# An antibody interface on a Dyadobacter EthD domain

The target is an EthD domain-containing protein from Dyadobacter. Its site is largely helical, with contributions from a loop and nearby strands, and mixes hydrophobic surface with acidic side chains.

Target sequence: MFKITVIYPRTAEDDFNIGYYIDSHTPMIKELLGPYGLVKVDVEVGIAGAAPGSEPPYELICGIYFNDLVSLQTGMDAQGPTLIADVPNFTSVIPTMQISRVE

Starting antibody Fv: VH: QVQLVQSGAEVKKPGASVKVSCKASGYTLTTGPMHWVRQAPGQGLEWMGYILFGIGGTSYHQNFKDRVTMTRDTSISTAYMELSRLRSDDTAVYYCARPDPEADTGNVFNIWGQGTTVTVSS VL: DIVMSQSPSSLSASVGDRVTITCKSSQSILFQLFGRQQLAWYQQKPGKSPKLLIYWASSLASGVPDRFSGSGSGTDFTLTISSLQPEDFATYYCQQSLLLFTFGQGTKLEIK

A model of the two together, with the target as the first chain:
């Protein structure tokens, strides 16, 4: 199992449109990556930091899962730019991304 | 082979609306983006927005978001672009365009409609 | 918007010449994940729809003659025609696709 994690840092501007992400962007991920062997998409909305009363460091974390690395690379190579082109519709933040093996 | 066939030329008065259609031929189009791009006479290409066929989600360029509506009908593989409150500077050729679903070329416009001329004059 | 600036706005050249057209983006258009430059080149002949030539800055689209090549990274990109042919008379557009979509203003190529 392989995963791309997409991380949106929380900023002072606080312009992240969570509703759009859940209702529009997540379905778009599923539509565009489904043909490339997408397994699932996890969406994590930040609610708190680890310290009591602290703000979350990230507005939203998205996990995008594939059975194998080749499928992940092929899908993101084909559709990743289209998905990134949607980012200005819900935030001005440029996300950080990581590819991981899920053990 | 996928072809995009657009509706015919339109002549409109200022203040009216125009709705241009774009039909995929030789392929059933159920998912992915359809983009709209316009070109005023003697000018460059201007991206207007896209619609996703599957979920119907849209993304509009800021210059058009108050006047443009993009829709689709998946049963006939057809996308629509409607521009309201037309002005004389909306006179242009309007293109639909999309990635080729069989090409692995990323976020590019492989397939273009023939264009639809919209003339806005008093 | 990411602004795309092309140079020159127009040029004239002879058949067989090497032609270079440049495109500059207002910020880097590199896709972080796989190192793809989100830069495409299109050719448009009078009265016709645009045609894709180059994607990912340097990859040649299917059916495009190999006299066309693209290069560049970050903010500075070049389209080159190694030996100009009569059918290459057209207007050329660059396009970024990292943050929404923006075309350059175009470069008109006239053949002497």
């Amino acid at each position: 199992m392989f995963k791309i994690t997409v991380i949106y840092p929380r900023t002072a501007e606080d312009d992240f449109n969570i509703g759009y992400y859940i209702d529009s962007h997540t379905p778009m991920i599923k539509e565009l990556l489904g043909p490339y062997g997408l397994v699932k998409v996890d969406v994590e909305v930040g609610i708190a930091g680890a310290a009591p009363g602290s703000e979350p460091p990230y507005e939203l974390i998205c996990g995008i899962y594939f059975n194998d690395l080749v499928s992940l690379q092929t899908g993101m190579d084909a559709q990743g730019p289209t998905l990134i082109a949607d980012v200005p519709n819900f935030t001005s933040v440029i996300p950080t991304m990581q590819i991981s093996r899920v053990e | 082979q996928v072809q995009l066939v657009q509706s015919g030329a339109e002549v409109k008065k200022p203040g009216a609306s125009v709705k241009v259609s774009c039909k995929a031929s030789g392929y059933t189009l159920t998912t992915g983006p359809m983009h709209w791009v316009r070109q005023a006479p003697g000018q460059g290409l201007e991206w207007m927005g896209y619609i996703l066929f599957g979920i119907g989600g849209t993304s509009y360029h800021q210059n058009f978001k108050d006047r443009v509506t993009m829709t689709r009908d998946t049963s006939i593989s057809t996308a629509y672009m409607e521009l309201s409150r037309l002005r004389s500077d909306d006179t242009a050729v309007y293109y639909c365009a999309r990635p080729d679903p069989e090409a692995d070329t990323g976020n590019v416009f492989n397939i273009w409609g023939q264009g639809t001329t919209v003339t806005v004059s008093s | 918007d990411i602004v795309m600036s092309q140079s020159p706005s127009s040029l004239s050249a002879s058949v067989g010449d090497r032609v270079t057209i440049t495109c500059k983006s207002s910020q880097s258009i590199l896709f972080q994940l796989f190192g793809r430059q989100q830069l495409a080149w299109y050719q448009q002949k009078p009265g016709k729809s645009p045609k894709l030539l180059i994607y990912w800055a340097s990859s040649l689209a299917s059916g495009v003659p190999d006299r066309f090549s693209g290069s560049g990274s970050g903010t500075d990109f070049t389209l080159t025609i190694s030996s100009l042919q009569p059918e290459d008379f057209a207007t050329y557009y660059c396009q970024q696709s990292l943050l929404l979509f923006t075309f350059g203003q175009g470069t008109k190529l006239e053949i002497k």

HC and LC mark the antibody's heavy and light chains, and numbering runs sequentially along each. All structures and binding effects described here come from computation rather than experiment.

In the starting design, HC CDR1 and CDR2 gather around target M28 and E31, HC CDR3 reaches target T82, and LC CDR1 covers the region around target M76 and D77. Each trial modifies the current lead, the best design so far, and is judged against it.

## HC CDR2 and the LC loops

Trial 1 combines I to G at HC position 55 with L to D at LC position 98. The isoleucine rests against target P27 and M28 and hydrogen-bonds to E31 through its backbone, while the leucine only grazes target A85. The modelled interaction gets weaker. HC G55 keeps the backbone bond but loses the packing, and LC D98 merely brushes target P81. New contacts of HC L52 with target L32 and LC F31 with target M76 do not compensate. Lost hydrophobic contact is a plausible cause, though neither substitution is isolated.

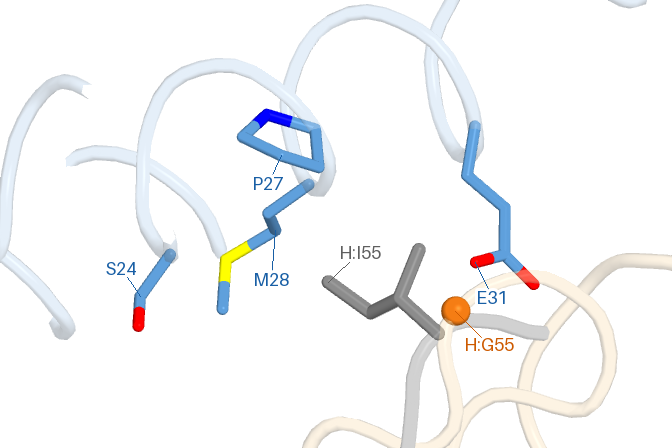
I to G at HC position 55, with the old residue gray, the new one orange and target S24, P27, M28 and E31 blue. Only one of the repeated predictions is pictured each time, with dashes for its possible hydrogen bonds; the text counts only contacts that most of the models share.

Trial 2 changes L to F at HC position 52, where leucine lies against target M28 and E31. The substitution is predicted to be severely damaging. No reliable pose emerges, so contacts cannot explain the result, although a rigid ring may simply not fit.

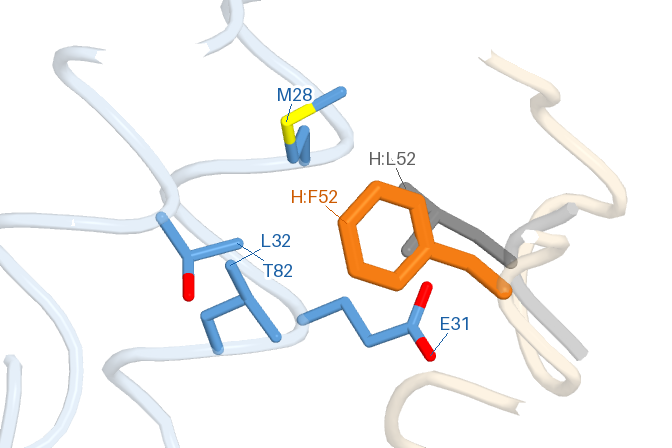
L to F at HC position 52, with target M28, E31, L32 and T82.

Trial 3 replaces the same leucine beside target M28 and E31, this time as L to W at HC position 52. The design is far inferior by the score. Its placement is again uncertain, and the aromatic variants together suggest limited room here.

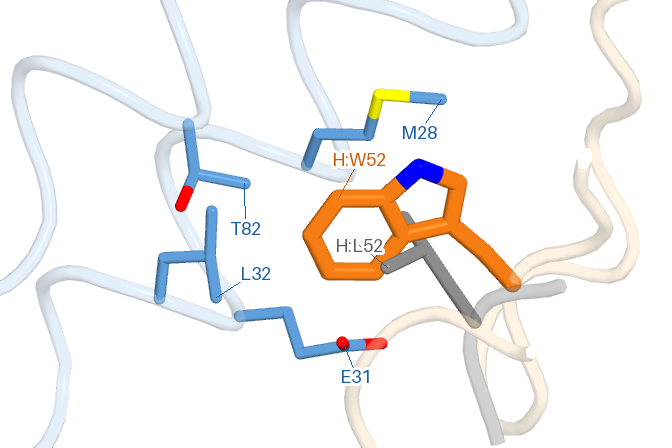
L to W at HC position 52, with target M28, E31, L32 and T82.

Trial 4 makes R to Y at LC position 36, whose arginine lies along target D77 and forms a salt bridge with it. The modelled interaction weakens. Tyrosine still touches the aspartate but cannot pair with its charge, which is probably what makes arginine useful. The starting design remains the current lead.

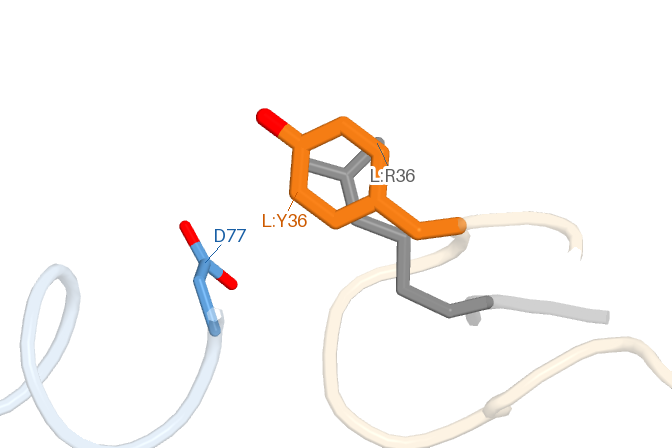
R to Y at LC position 36, beside target D77.

Trial 5 introduces G to K at HC position 57, where glycine has no consistent contact with the target. This is predicted to be advantageous and is carried forward. The lysine hydrogen-bonds to target Y20 and S24, lies against M28 and forms a salt bridge with D86. It appears to suit this mixed surface because its hydrocarbon stem can cover the methionine while its charged tip reaches polar partners.

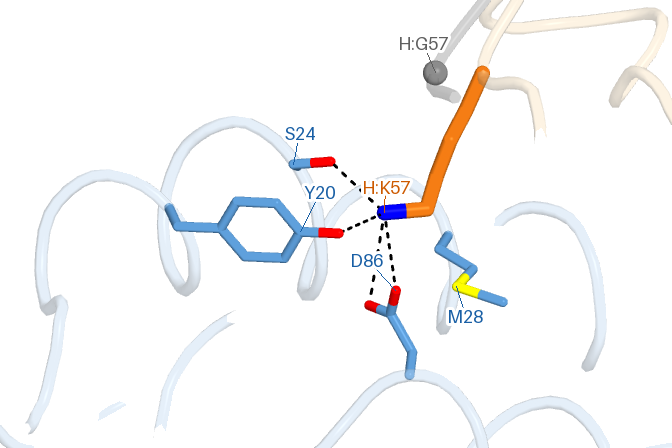
G to K at HC position 57, among target Y20, S24, M28 and D86.

Trial 6 exchanges K to R at HC position 57, replacing the lysine that engages target Y20, S24, M28 and D86. The result is inferior by the score, so lysine stays. Arginine preserves the bonds to target Y20 and D86 but loses S24 and M28. Positive charge alone seems insufficient, perhaps because the broad guanidinium group sits differently from a compact amine.

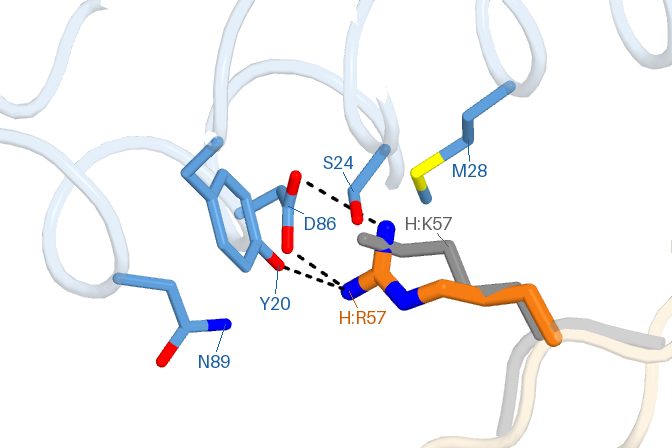
K to R at HC position 57, among target Y20, S24, M28, D86 and N89.

## HC CDR3

Trial 7 makes P to I at HC position 101, where proline only skims target Y36. The modelled interaction gets stronger, and isoleucine joins HC K57 in the current lead. It settles against target P35 and Y36, whose rings probably offer a useful surface for a projecting hydrophobic side chain.

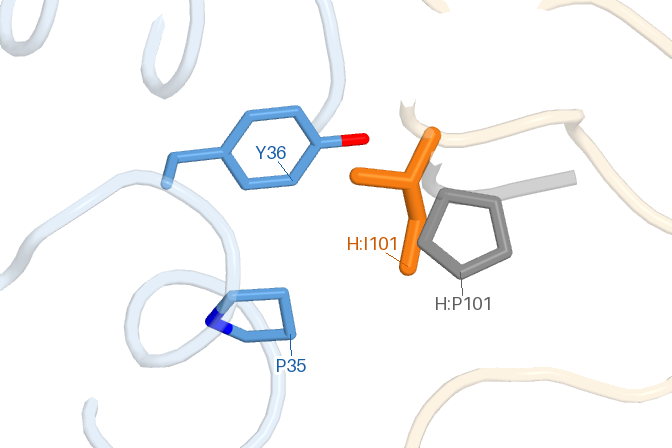
P to I at HC position 101, beside target P35 and Y36.

Trial 8 changes N to L at HC position 107, whose asparagine hydrogen-bonds to target T82. The modelled interaction becomes much weaker, and the substitution is dropped. Leucine touches T82 without the hydrogen bond, while LC F34 gains contact with target D77. Since leucine and asparagine are broadly similar in shape, the likely cost is depriving the threonine of a polar partner.

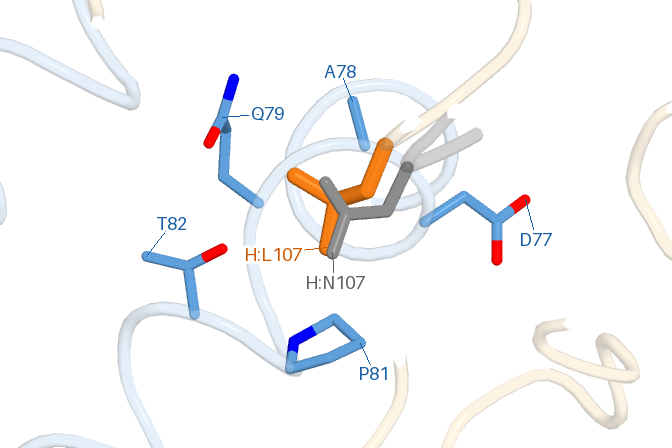
N to L at HC position 107, with target D77, A78, Q79, P81 and T82.

## The surfaces around target E31 and M76

Trial 9 pairs L to I at HC position 52 with A to L at LC position 61. The original leucine contacts target M28 and E31, whereas the alanine has no persistent partner on the target. The pair is predicted to be tolerated, without a gain, and is not retained. HC I52 keeps the existing contacts and adds target L32, while LC L61 remains unengaged.

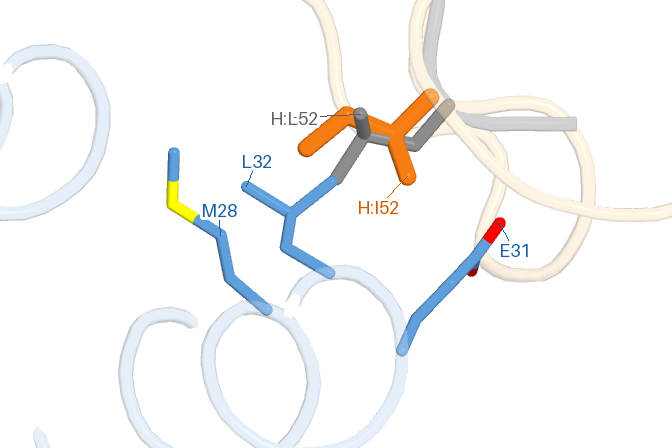
L to I at HC position 52, with target M28, E31 and L32.

Trial 10 combines G to Y at HC position 54 with F to Q at LC position 34. The glycine backbone bonds to target E31, and in the current lead the phenylalanine nestles among target L72, Q73, M76 and I99. By the score, this design is far inferior. It yields no dependable pose from which to read contacts. Tyrosine could disturb the HC loop, glutamine could give up hydrophobic packing, or both.

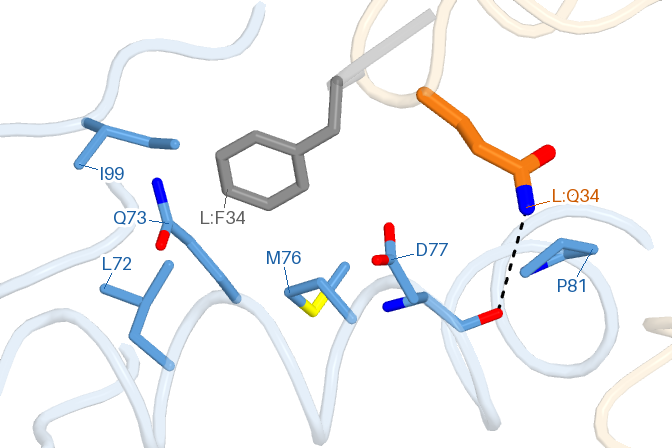
F to Q at LC position 34, with target L72, Q73, M76, D77, P81 and I99.

Trial 11 makes T to R at HC position 31 and F to D at LC position 34. The threonine touches target E31, and the phenylalanine occupies the patch around target M76. The combination is predicted to be damaging. HC R31 still touches E31, but LC D34 loses the patch and sits against the like-charged target D77. Repulsion and lost packing are likely contributors, though a cost from arginine cannot be excluded.

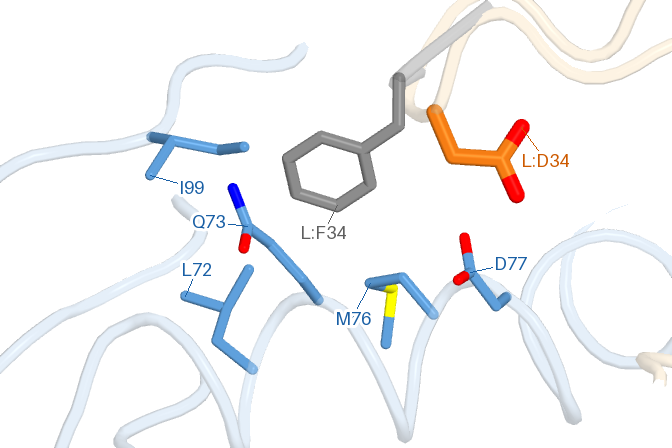
F to D at LC position 34, with target L72, Q73, M76, D77 and I99.

Trial 12 applies L to I at HC position 52 alone, at the contact with target M28 and E31. The modelled interaction is essentially unchanged, and leucine stays. Isoleucine again adds target L32 without evident benefit. The position seems to accept aliphatic side chains of this size much more readily than aromatic ones.

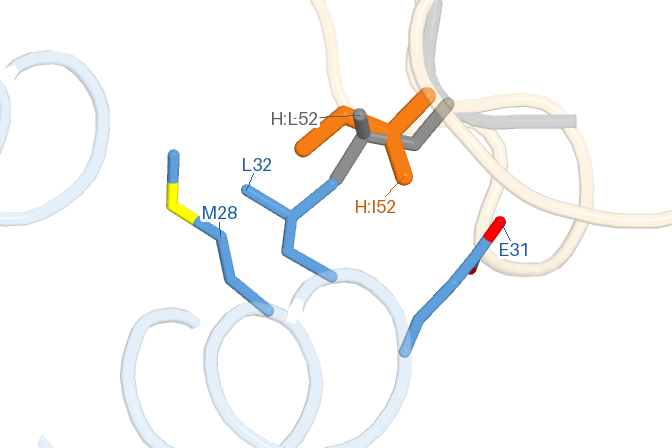
L to I at HC position 52, beside target M28, E31 and L32.

## HC CDR3 and the neighbouring HC loops

Trial 13 couples F to I at HC position 53 with I to V at HC position 101. The former position bonds through its backbone to target E31, and the latter rests on target P35 and Y36. The design is about level by the score and is not adopted. Both sets of contacts survive, although HC L52 loses its packing against target E31. A backbone bond need not depend on a particular side chain, and valine apparently reaches far enough.

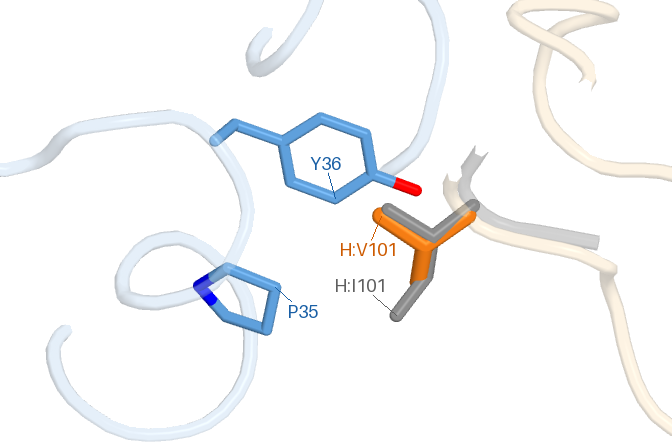
I to V at HC position 101, beside target P35 and Y36.

Trial 14 introduces P to L at HC position 99 and D to H at HC position 104. The proline makes no lasting target contact, and the aspartate scarcely reaches target T74. The pair is superior by the score, and both substitutions enter the current lead. HC L99 now meets target A78, and HC H104 lies against T74. Elsewhere, LC L33 gains target M97, while HC I101 loses target P35 and LC F34 loses target M76. Added packing or removal of a negative charge near an acidic surface could explain the gain, which cannot be assigned to either substitution alone.

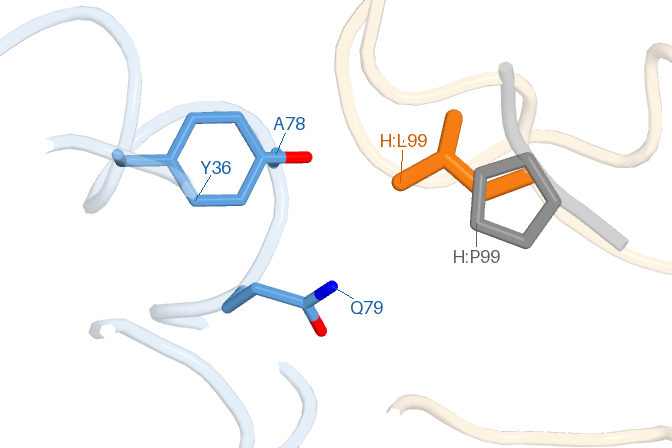
P to L at HC position 99, with target Y36, A78 and Q79.

Trial 15 changes T to S at HC position 31, where threonine leans on target E31. The substitution is predicted to be tolerated but offers no advantage, so it is not kept. Serine holds the same contact, suggesting that the methyl group is dispensable. Across the interface, LC Q32 and L33 lose target M97, and LC L33 picks up target I99.

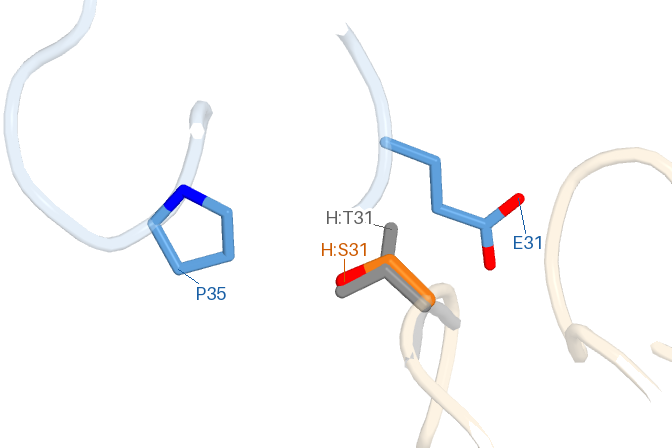
T to S at HC position 31, near target E31 and P35.

Trial 16 makes H to N at HC position 104, replacing the histidine against target T74. The modelled interaction stays about the same, and histidine is kept. Asparagine hardly touches T74, so that packing seems to matter little. The earlier gain may instead reflect HC L99 or the absence of the aspartate's charge.

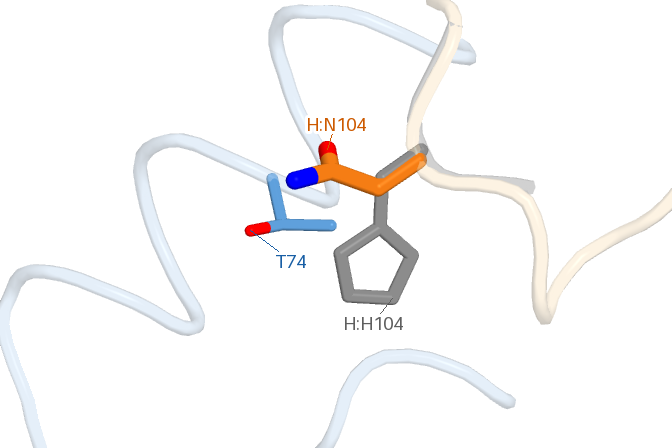
H to N at HC position 104, beside target T74.

Trial 17 returns to the threonine beside target E31, with T to V at HC position 31. The designs are comparable by the score, and threonine remains. Valine maintains the contact, implying that the hydroxyl is also unnecessary.

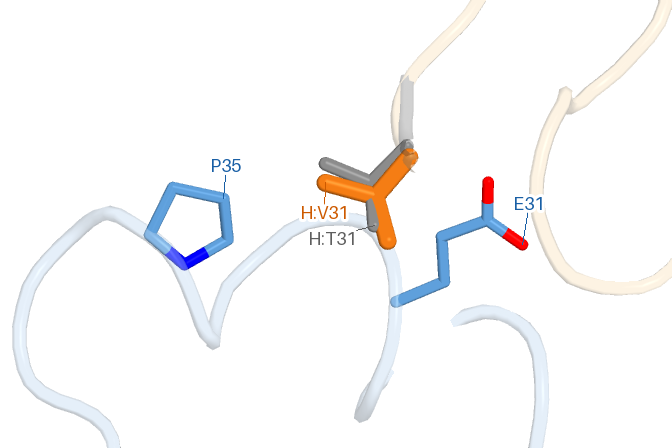
T to V at HC position 31, near target E31 and P35.

Trial 18 changes I to M at HC position 101, where isoleucine now contacts only target Y36. This is predicted to be tolerated, with no clear gain, and is not carried forward. Methionine reaches both target P35 and Y36, consistent with a surface that accepts several hydrophobic shapes.

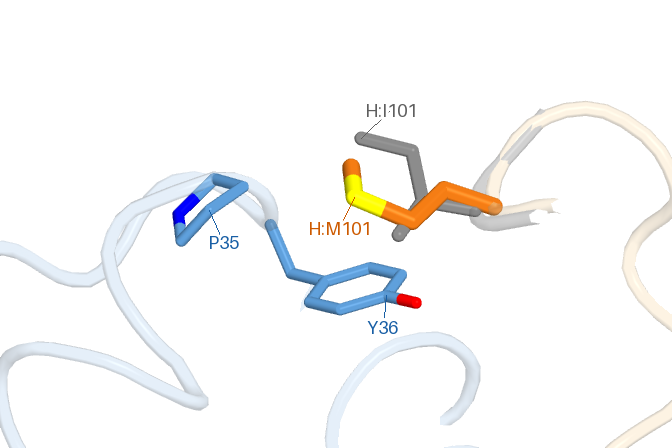
I to M at HC position 101, beside target P35 and Y36.

## The interface as a whole

The best design is that of trial 14, which is far superior to the start by the score and has a confidently predicted interface. Its substitutions all lie in HC: G to K at position 57, P to L at position 99, P to I at position 101 and D to H at position 104.

Final sequence: VH: QVQLVQSGAEVKKPGASVKVSCKASGYTLTTGPMHWVRQAPGQGLEWMGYILFGIGKTSYHQNFKDRVTMTRDTSISTAYMELSRLRSDDTAVYYCARLDIEAHTGNVFNIWGQGTTVTVSS VL: DIVMSQSPSSLSASVGDRVTITCKSSQSILFQLFGRQQLAWYQQKPGKSPKLLIYWASSLASGVPDRFSGSGSGTDFTLTISSLQPEDFATYYCQQSLLLFTFGQGTKLEIK

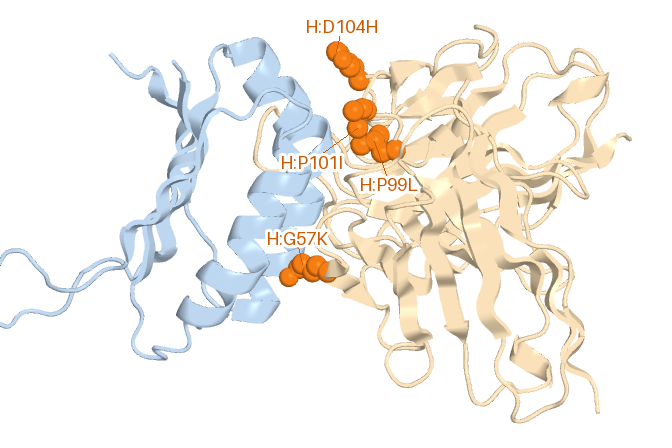
The whole final complex, with the target pale blue, the antibody pale orange and side chains that differ from the start as orange spheres.

The predictions favor specific polar partners: lysine at HC 57 for target Y20, S24 and D86, asparagine at HC 107 for target T82, and arginine at LC 36 for target D77. Target E31 is held by backbone hydrogen bonds from HC G32 and HC 53 to 55.

Around these, they favor hydrophobic packing, with leucine or isoleucine at HC 52 against target M28, and isoleucine, valine or methionine at HC 101 against target Y36. Paired substitutions give less direct support for keeping HC G54, HC I55 and LC F34, and for HC L99 together with histidine or asparagine at HC 104. HC 31 accepts threonine, serine or valine.

The changes predicted to weaken binding are an aromatic ring at HC 52, arginine at HC 57, and loss of the polar pairing at HC 107 or LC 36. A polar or acidic residue at LC 34, between the target's hydrophobic patch and its D77, is probably also best avoided.